Scientist: The surface we want covered belongs to 2-succinyl-5-enolpyruvyl-6-hydroxy-3-cyclohexene-1-carboxylic-acid synthase from Flavobacteriaceae. It is mostly helical, with an oily stretch near the start of the chain, polar residues at its edges and a few loop residues alongside. The binder is an 85-residue minibinder.

Target sequence: MKIVEACFTFAIMLSDILHAQQVLLLFKKRGVQHIVISPGSRNAPLTISFTNDSFFKCYSIVDERCASHFAMGIAQQLKQPVAVVCTSGSALLNYYPAVTEAFYSEIPLIVLSADRPPHKIDIGDGQTIRQQHVYANHILYDTHLEMINSLDDQEAMATNERLINKAINVAITNHGPVHINVPLKNRSTIR

Starting binder sequence: GPSMKEVARRAMSAVFETLEAVEKLRKAGKKVSADDALALVKKYAKKNGFSDKAIAEADKVPKPDGFTIDYMHEMMLKIVFKELQ

Folding the sequences together gives this model.
Amino acid sequence: MKIVEACFTFAIMLSDILHAQQVLLLFKKRGVQHIVISPGSRNAPLTISFTNDSFFKCYSIVDERCASHFAMGIAQQLKQPVAVVCTSGSALLNYYPAVTEAFYSEIPLIVLSADRPPHKIDIGDGQTIRQQHVYANHILYDTHLEMINSLDDQEAMATNERLINKAINVAITNHGPVHINVPLKNRSTIR
Amino acid sequence: GPSMKEVARRAMSAVFETLEAVEKLRKAGKKVSADDALALVKKYAKKNGFSDKAIAEADKVPKPDGFTIDYMHEMMLKIVFKELQ
Repeated sequence: MKIVEACFTFAIMLSDILHAQQVLLLFKKRGVQHIVISPGSRNAPLTISFTNDSFFKCYSIVDERCASHFAMGIAQQLKQPVAVVCTSGSALLNYYPAVTEAFYSEIPLIVLSADRPPHKIDIGDGQTIRQQHVYANHILYDTHLEMINSLDDQEAMATNERLINKAINVAITNHGPVHINVPLKNRSTIR
Repeated sequence: GPSMKEVARRAMSAVFETLEAVEKLRKAGKKVSADDALALVKKYAKKNGFSDKAIAEADKVPKPDGFTIDYMHEMMLKIVFKELQ
């Protein structure tokens, strides 16, 4: 067995985890506690990170339409921002009715989506879509995070901190839906 | 707690040292069981400064029939997740 190959594979998985951990730490700092998750292979770094941190109250709902409406209900009842987390691909389209309702009903819904690396977008993979700006005119703010290419990429991490904080600020202060799109390098084997 | 950068450095060292130990045992003709793999991961995670609370998370990974790269990776990732909390 080749040690170098096994270490390289681990380093890739670890970088996705640390990228996801930055997102979680900022959500925690900003008090985004309720997380509704529709699990998939690409969002596993996010979903595992949320479920392994006792600060977060996680709800696992496989059907994305049900998940997004459930998240809106929590946000309305608690008067707090609530995040809904999906995997890459057409799963985001199933959130659109809930995003539209959150827009008009002024509900602070945070859509957190995993995406492919930029070089893998628009290459004809089945059931994939362009995720940036997918909600068009029914979103208060959307952002696409920079890829974290090394464990020491401080410039990208600083940029992502600013973008994530802005998205949360908009959802809270302007009372509506926002979208944070997170490129991750690998489909997770973490169970 | 430790920074994400420091945890990442510790995890990479623990993975590399665990793999070296497994390779040495196999070159000596020894079979590496899942229990051996768990013990090695715990040993090198502790050597690299992971807390006992985090190291205990490795016990939660279902044991395969013997050492696999995936099993080692899953154990180490659980340790990392706990250390970062």

How does the binder sit on it?

Colleague: Its first and fourth helices do the work. On the first, Met12 lies against the target's Cys7, Phe10, Ala11 and Leu14, Ala11 and Val15 meet Phe10, and Lys5 forms a salt bridge with Asp152. On the fourth, Leu77 covers Phe10, Met13 and Ile190, while Phe81 reaches Ile17, Ile48, Ser49 and Asn52. Every structure and binding outcome we discuss was computed by a structure prediction model; none was measured.

Scientist: Start with isoleucine in place of Leu84, on the binder's fourth helix. Leu84 rests on the target's Gln21. Stronger binder, weaker binder, or no change?

Colleague: No change, by prediction, so the working design keeps Leu84. Ile84 still rests on Gln21. The likely reason is that one aliphatic side chain replaces another of the same size.

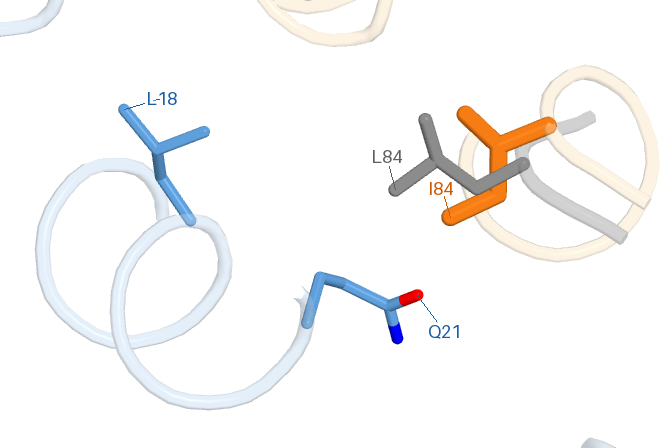
Isoleucine in place of Leu84, with the old side chain in gray, the new one in orange and the target's Leu18 and Gln21 in blue. Only one of the repeated predictions is pictured each time, with dashes for its possible hydrogen bonds; only those that persist from model to model count as bonds in the text.

Scientist: Next, valine in place of Met4, near the start of the first helix. Met4 touches the target's Gln21, Gln22 and Leu25. Gain, loss, or no real change in binding?

Colleague: A predicted loss, so Met4 stays. Val4 gives up all three contacts and meets Leu18 instead. Valine is probably too short to cover what methionine covers.

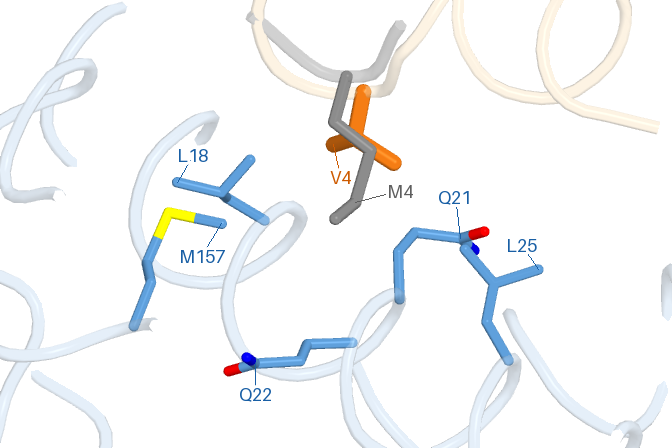
Valine in place of Met4, near the target's Leu18, Gln21, Gln22, Leu25 and Met157.

Scientist: Now histidine in place of Phe81, on the fourth helix. Phe81 packs against the target's Ile17, Ile48, Ser49 and Asn52. Is that a favourable change for binding?

Colleague: Neutral, as modelled: neither favourable nor harmful, and Phe81 remains. His81 keeps Ile17, Ile48 and Ser49 and loses only Asn52. Another aromatic ring, though a more polar one, seems able to fill most of the same role.

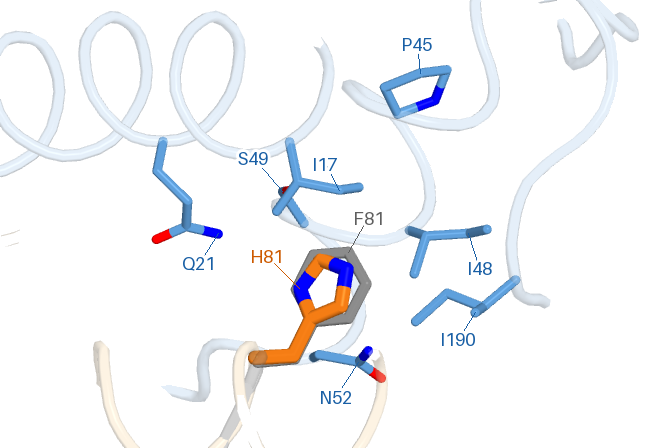
Histidine in place of Phe81, with the target's Ile17, Gln21, Pro45, Ile48, Ser49, Asn52 and Ile190.

Scientist: The next candidate has three substitutions: leucine in place of Glu23, asparagine in place of Glu74 and glutamine in place of Leu84. Glu23 lies on the target's Ile3, Glu74 only grazes Arg191, and Leu84 rests on Gln21. How does it stack up against the working design?

Colleague: Behind it, in the predictions, so none of the three is carried forward. Leu23 still meets Ile3, Asn74 has no lasting contact, and Gln84 only brushes Gln21. Losing the acid near Arg191 and the oily side chain at 84 may both hurt, but the candidate can't say which substitution matters.

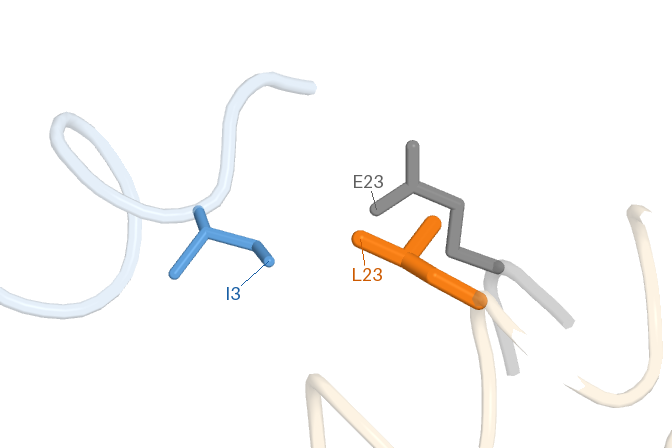
Leucine in place of Glu23, beside the target's Ile3.

Scientist: Glutamate in place of Ala11, in the middle of the first helix. Ala11 sits against the target's Phe10. Keep, cut, or indifferent?

Colleague: Cut; predicted binding worsens by a large margin, and Ala11 stays. The model no longer settles on a reliable placement for the binder, so there are no new contacts to read. A likely cause is a larger, charged side chain where a small one had met an oily ring.

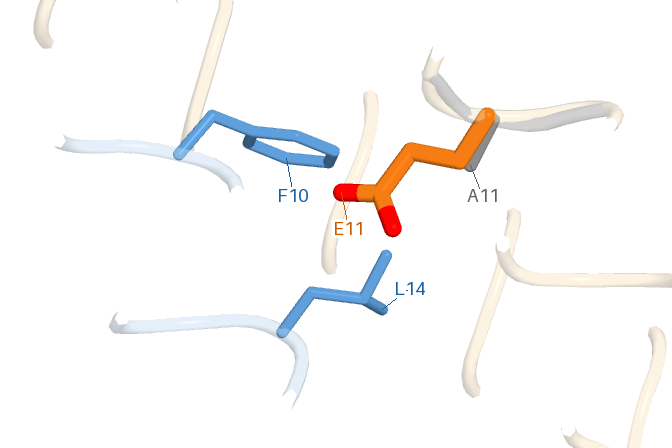
Glutamate in place of Ala11, laid onto the earlier design's pose, with the target's Phe10 and Leu14.

Scientist: Back to position 23, now with methionine in place of Glu23 and nothing else altered. Glu23 lies on the target's Ile3. Which bin: stronger, weaker, or no change?

Colleague: Weaker, and far weaker by prediction, so Glu23 stays. Again the binder has no dependable placement. Methionine should suit an oily neighbour like Ile3, so contacts alone don't explain the drop; losing the negative charge may be part of it.

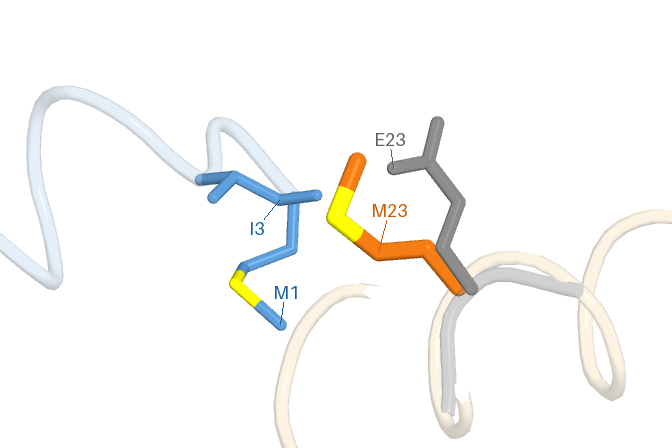
Methionine in place of Glu23, laid onto the earlier design's pose, with the target's Met1 and Ile3.

Scientist: Say we engineer lysine in place of Leu77, on the fourth helix. Leu77 covers the target's Phe10, Met13 and Ile190. Gain, loss, or no real change?

Colleague: No real change is predicted, and the working design keeps Leu77. Lys77 stays on Met13 and picks up Ile17, but leaves Phe10 and Ile190. Lysine's long carbon chain can probably still lie against oily residues. The salt bridge from the binder's Lys5 to Asp152 also disappears in this model, with no net penalty.

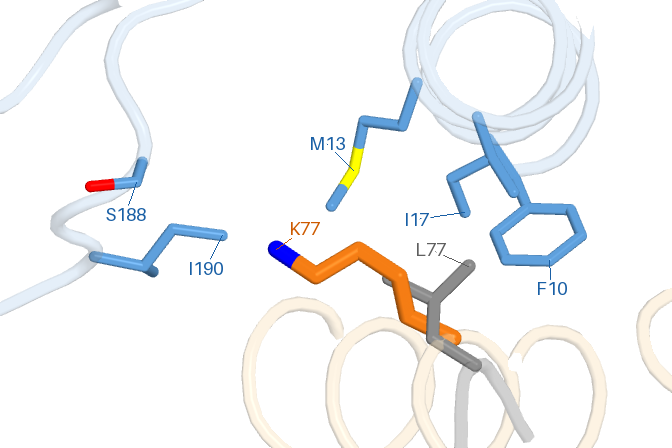
Lysine in place of Leu77, with the target's Phe10, Met13, Ile17, Ser188 and Ile190.

Scientist: Methionine in place of Phe67, in the loop before the fourth helix. Phe67 touches the target's Met1. Is it favourable?

Colleague: Neutral, according to the model, so Phe67 remains. Met67 makes no lasting contact with the target. Elsewhere, the binder's Lys78 gains a hydrogen bond to the backbone of Arg191 while Gln85 leaves Asp53. The contact with Met1 seems to contribute little.

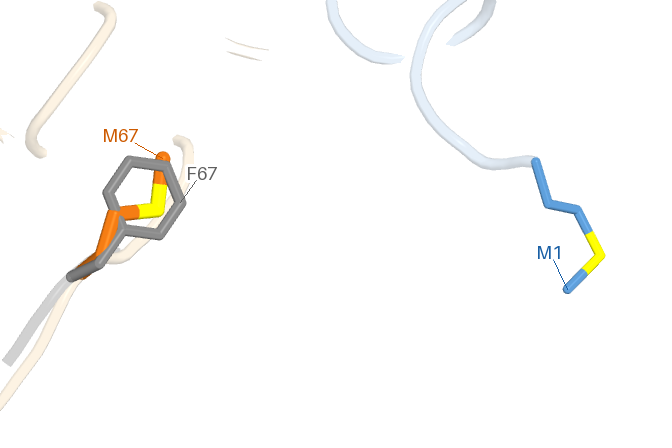
Methionine in place of Phe67, near the target's Met1.

Scientist: Another triple: arginine in place of Lys5, valine in place of Leu19 and aspartate in place of Phe81. Lys5 pairs with the target's Asp152, Leu19 packs on Met1, Ile3 and Ala6, and Phe81 on Ile17, Ile48, Ser49 and Asn52. Ahead of the working design or behind?

Colleague: Behind it, by prediction, and all three are dropped. Arg5 still touches Asp152, but without the salt bridge. Val19 keeps only Ile3. Asp81 hydrogen-bonds to Gln21 and Asn52 but gives up both isoleucines. Placing a charge beside those isoleucines is a plausible cost, though the three effects can't be separated.

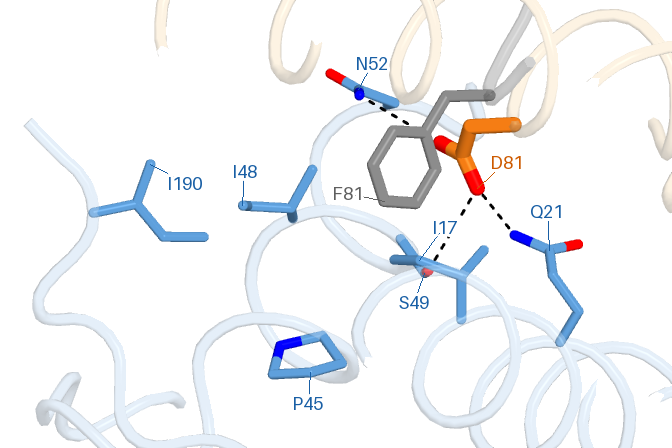
Aspartate in place of Phe81, with the target's Ile17, Gln21, Pro45, Ile48, Ser49, Asn52 and Ile190.

Scientist: Then asparagine in place of Leu19, isoleucine in place of Glu74 and phenylalanine in place of Leu77. Leu19 packs on the target's Met1, Ile3 and Ala6, Glu74 grazes Arg191, and Leu77 covers Phe10, Met13 and Ile190. Keep, cut, or indifferent?

Colleague: Indifferent; predicted binding is flat, and the working design is unaltered. Asn19 retains only Ile3, and Ile74 grazes Ile190. Phe77 keeps all of leucine's contacts and adds Leu14 and Ile17. The larger ring's extra reach may offset losses elsewhere, but that is a guess with three substitutions together.

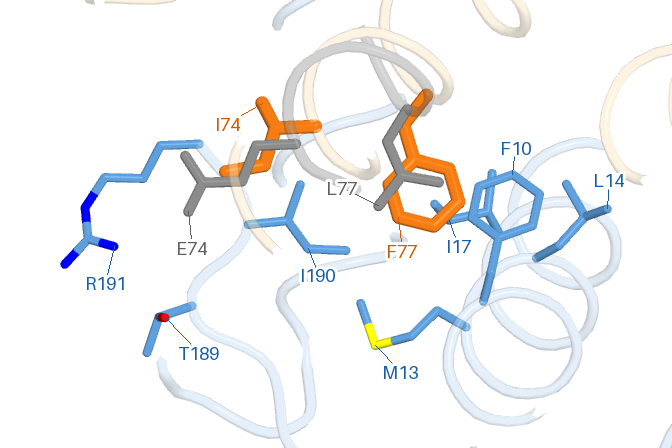
Phenylalanine in place of Leu77 and isoleucine in place of Glu74, with the target's Phe10, Met13, Leu14, Ile17, Thr189, Ile190 and Arg191.

Scientist: Position 19 alone, then: alanine in place of Leu19, on the first helix. Leu19 packs on the target's Met1, Ile3 and Ala6. Stronger, weaker, or no change?

Colleague: Stronger, by prediction. Ala19 is carried forward into the working design. It touches only Ile3, so the contact list doesn't account for the gain. Perhaps a small side chain simply fits better here.

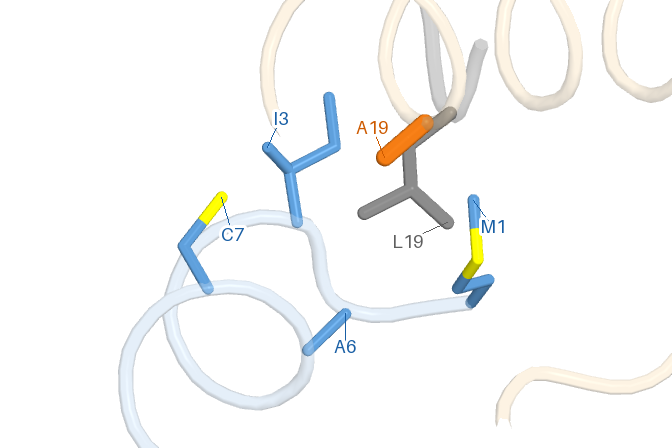
Alanine in place of Leu19, with the target's Met1, Ile3, Ala6 and Cys7.

Scientist: On that new background, aspartate in place of Glu23. Glu23 now touches the target's Met1 as well as Ile3. Gain, loss, or no real change?

Colleague: No real change in the predictions; Glu23 stays. Asp23 keeps Ile3 and lets go of Met1. The negative charge is preserved on a shorter side chain, which probably explains why so little shifts.

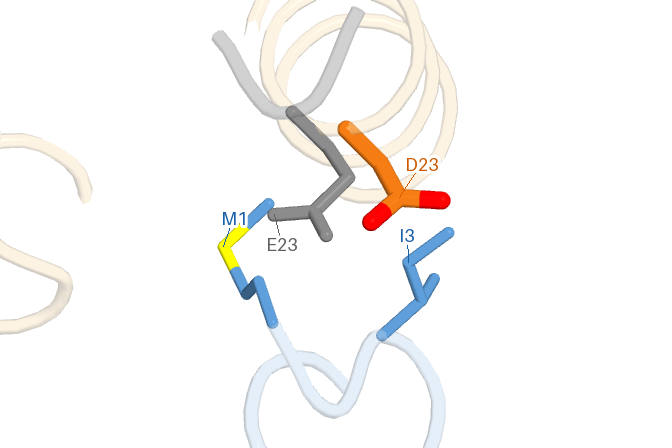
Aspartate in place of Glu23, with the target's Met1 and Ile3.

Scientist: Isoleucine in place of Glu20, also on the first helix. Glu20 only brushes the target's Ile3. Is this a favourable substitution?

Colleague: Neutral, as computed, and Glu20 is retained. Ile20 brushes Ile3 just as lightly. With so little contact either way, the side chain's character likely counts for little.

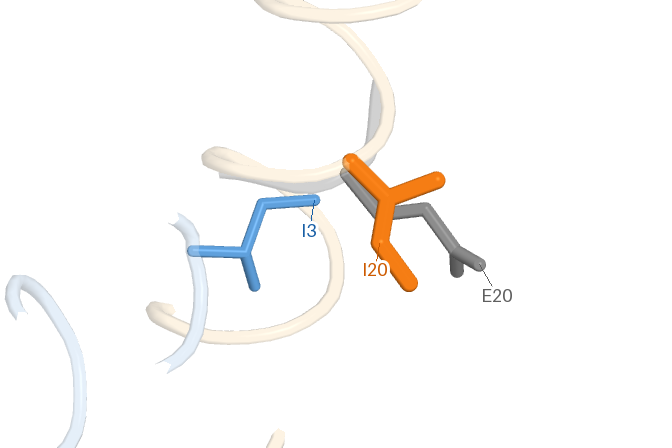
Isoleucine in place of Glu20, beside the target's Ile3.

Scientist: Alanine in place of Met12, at the centre of the first helix. Met12 reaches the target's Cys7, Phe10, Ala11, Leu14 and Leu151. How does the variant compare with the working design?

Colleague: Behind it, on predicted binding, so Met12 stays. Ala12 makes only faint contact with Phe10, and the other four contacts vanish. Alanine is probably just too small to fill this spot.

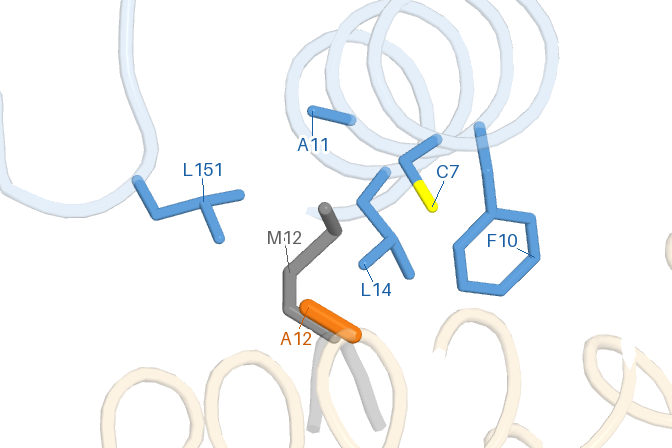
Alanine in place of Met12, with the target's Cys7, Phe10, Ala11, Leu14 and Leu151.

Scientist: Tyrosine in place of Phe67, back in the loop. Phe67 touches the target's Met1. What's the call?

Colleague: Indifferent; binding is predicted to be flat, and Phe67 remains. Tyr67 has no lasting contact with the target, and the binder's Val22 and Ile69 leave Met1 too. As with methionine here, losing the touch on Met1 appears to cost little.

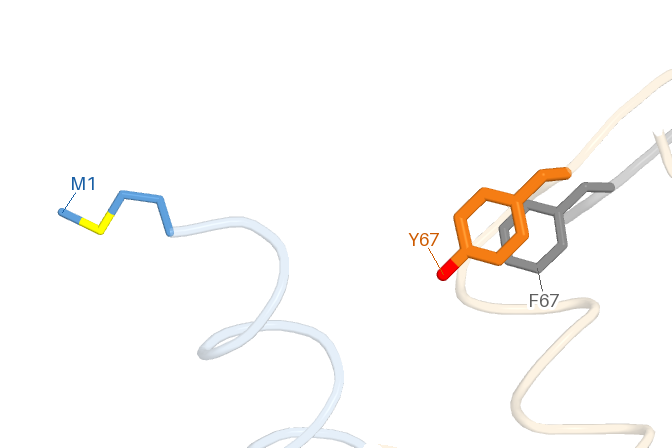
Tyrosine in place of Phe67, near the target's Met1.

Scientist: Tyrosine in place of Leu77 on the fourth helix. In the current model Leu77 covers the target's Phe10 and Met13. Which bin does it go in?

Colleague: Weaker binder, by prediction, so Leu77 stays. Tyr77 keeps Met13 and gains Ile17 and Ile190, but loses Phe10. The contacts don't really explain the drop, since Lys77 also left Phe10 and came out level on the earlier background.

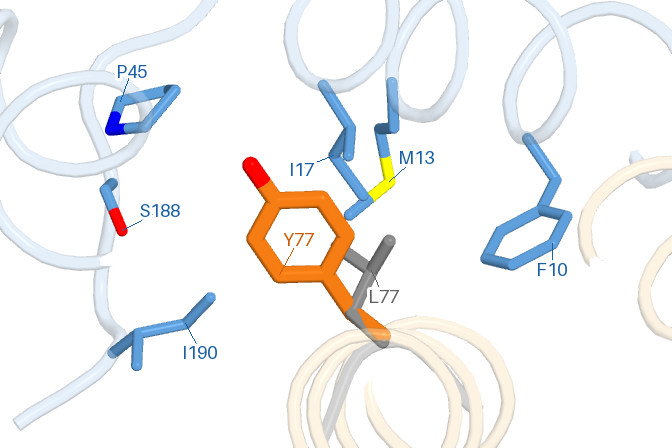
Tyrosine in place of Leu77, with the old binder laid onto the new pose and the target's Phe10, Met13, Ile17, Pro45, Ser188 and Ile190.

Scientist: Three together again: lysine in place of Phe16, phenylalanine in place of His73 and methionine in place of Lys78. Phe16 packs on the target's Ile3 and Cys7. His73 touches Ala6, Thr9, Phe10 and Met13, and its side chain hydrogen-bonds to the backbone of Ala6. Lys78 hydrogen-bonds to Asn52. Gain, loss, or no real change?

Colleague: A predicted gain, and all three enter the working design. Lys16 keeps Cys7 but not Ile3. Phe73 keeps all four packing contacts without the hydrogen bond, and Met78 only skims Asn52. An oily ring at 73 plausibly suits Phe10 and Met13, but no variant isolates any of the three, so the credit stays shared.

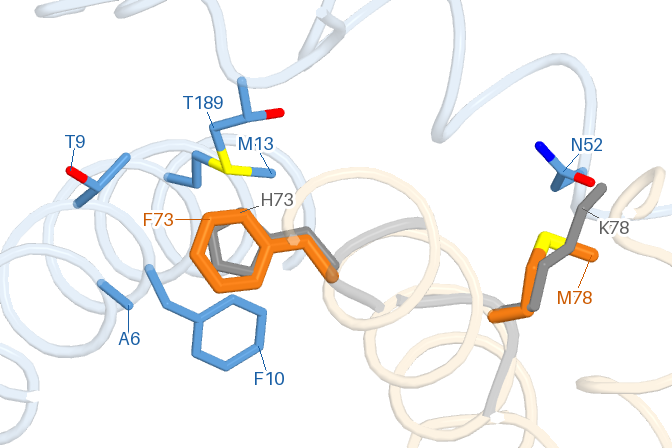
Phenylalanine in place of His73 and methionine in place of Lys78, with the target's Ala6, Thr9, Phe10, Met13, Asn52 and Thr189.

Scientist: Isoleucine in place of Phe81. In this background Phe81 packs on the target's Ile17 and Ile48. Is it favourable for binding?

Colleague: Yes, favourable, by prediction, and Ile81 joins the working design. It holds the same two isoleucines, while the binder's Leu77 gains Leu14 and Ile17. A compact aliphatic side chain may suit this oily spot better than a bulky ring.

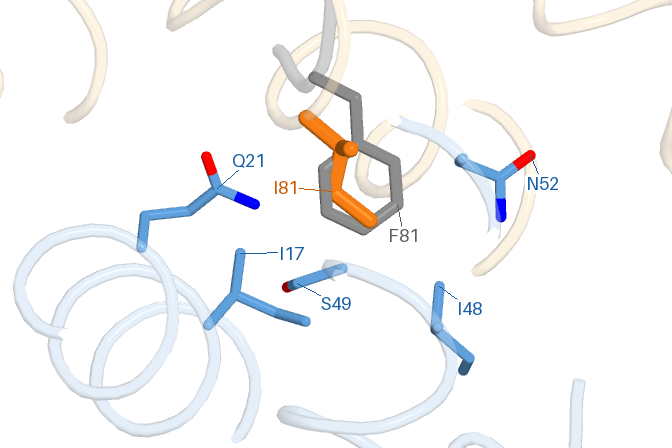
Isoleucine in place of Phe81, with the target's Ile17, Gln21, Ile48, Ser49 and Asn52.

Scientist: Where does that leave the design overall?

Colleague: This working design is the best of the series, and its predicted binding is far better than the starting design's. It carries Lys16, Ala19, Phe73, Met78 and Ile81.

Final binder sequence: GPSMKEVARRAMSAVKETAEAVEKLRKAGKKVSADDALALVKKYAKKNGFSDKAIAEADKVPKPDGFTIDYMFEMMLMIVIKELQ

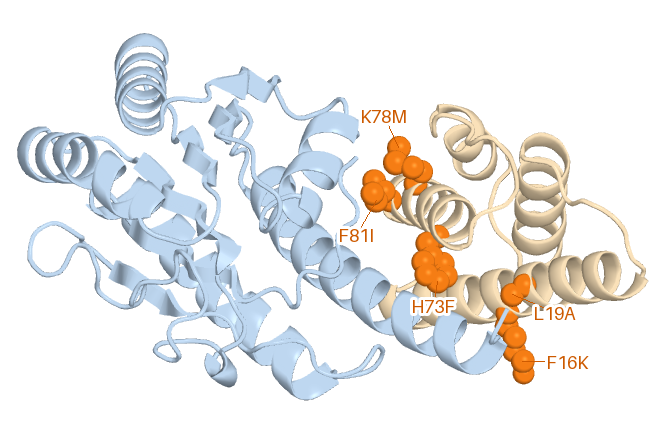
The whole final complex, with the target in pale blue, the binder in pale orange and the side chains that differ from the start as orange spheres.

Scientist: So what does this target want from a binder?

Colleague: The predictions favor two helices laid over the oily stretch from Ile3 to Ile17. On the first, Met12 and Met4 need long, flexible, oily side chains; the shorter ones tried were predicted to weaken binding. Position 11 should stay small and uncharged against Phe10. Alanine is favored at 19, the only substitution tested alone there. Position 23 is best left acidic: aspartate holds level, methionine is far worse, and leucine did poorly, though in company.

On the fourth helix, position 81 favors isoleucine against Ile17 and Ile48. Histidine is tolerated there, while aspartate appeared only in a losing triple. Leucine remains the safe choice at 77; lysine holds level, phenylalanine does so in a mixed candidate, and tyrosine is weaker. At 84, leucine or isoleucine serves equally well on Gln21. Phenylalanine at 73 looks promising, but its gain is shared with Lys16 and Met78.

Positions 20 and 67 look forgiving, so effort is better spent elsewhere. Above all, avoid putting a charge against Phe10 at position 11 or trimming Met12. And don't judge a substitution by its number of contacts: Ala19 touches less of the target than Leu19 did, yet is predicted to bind better.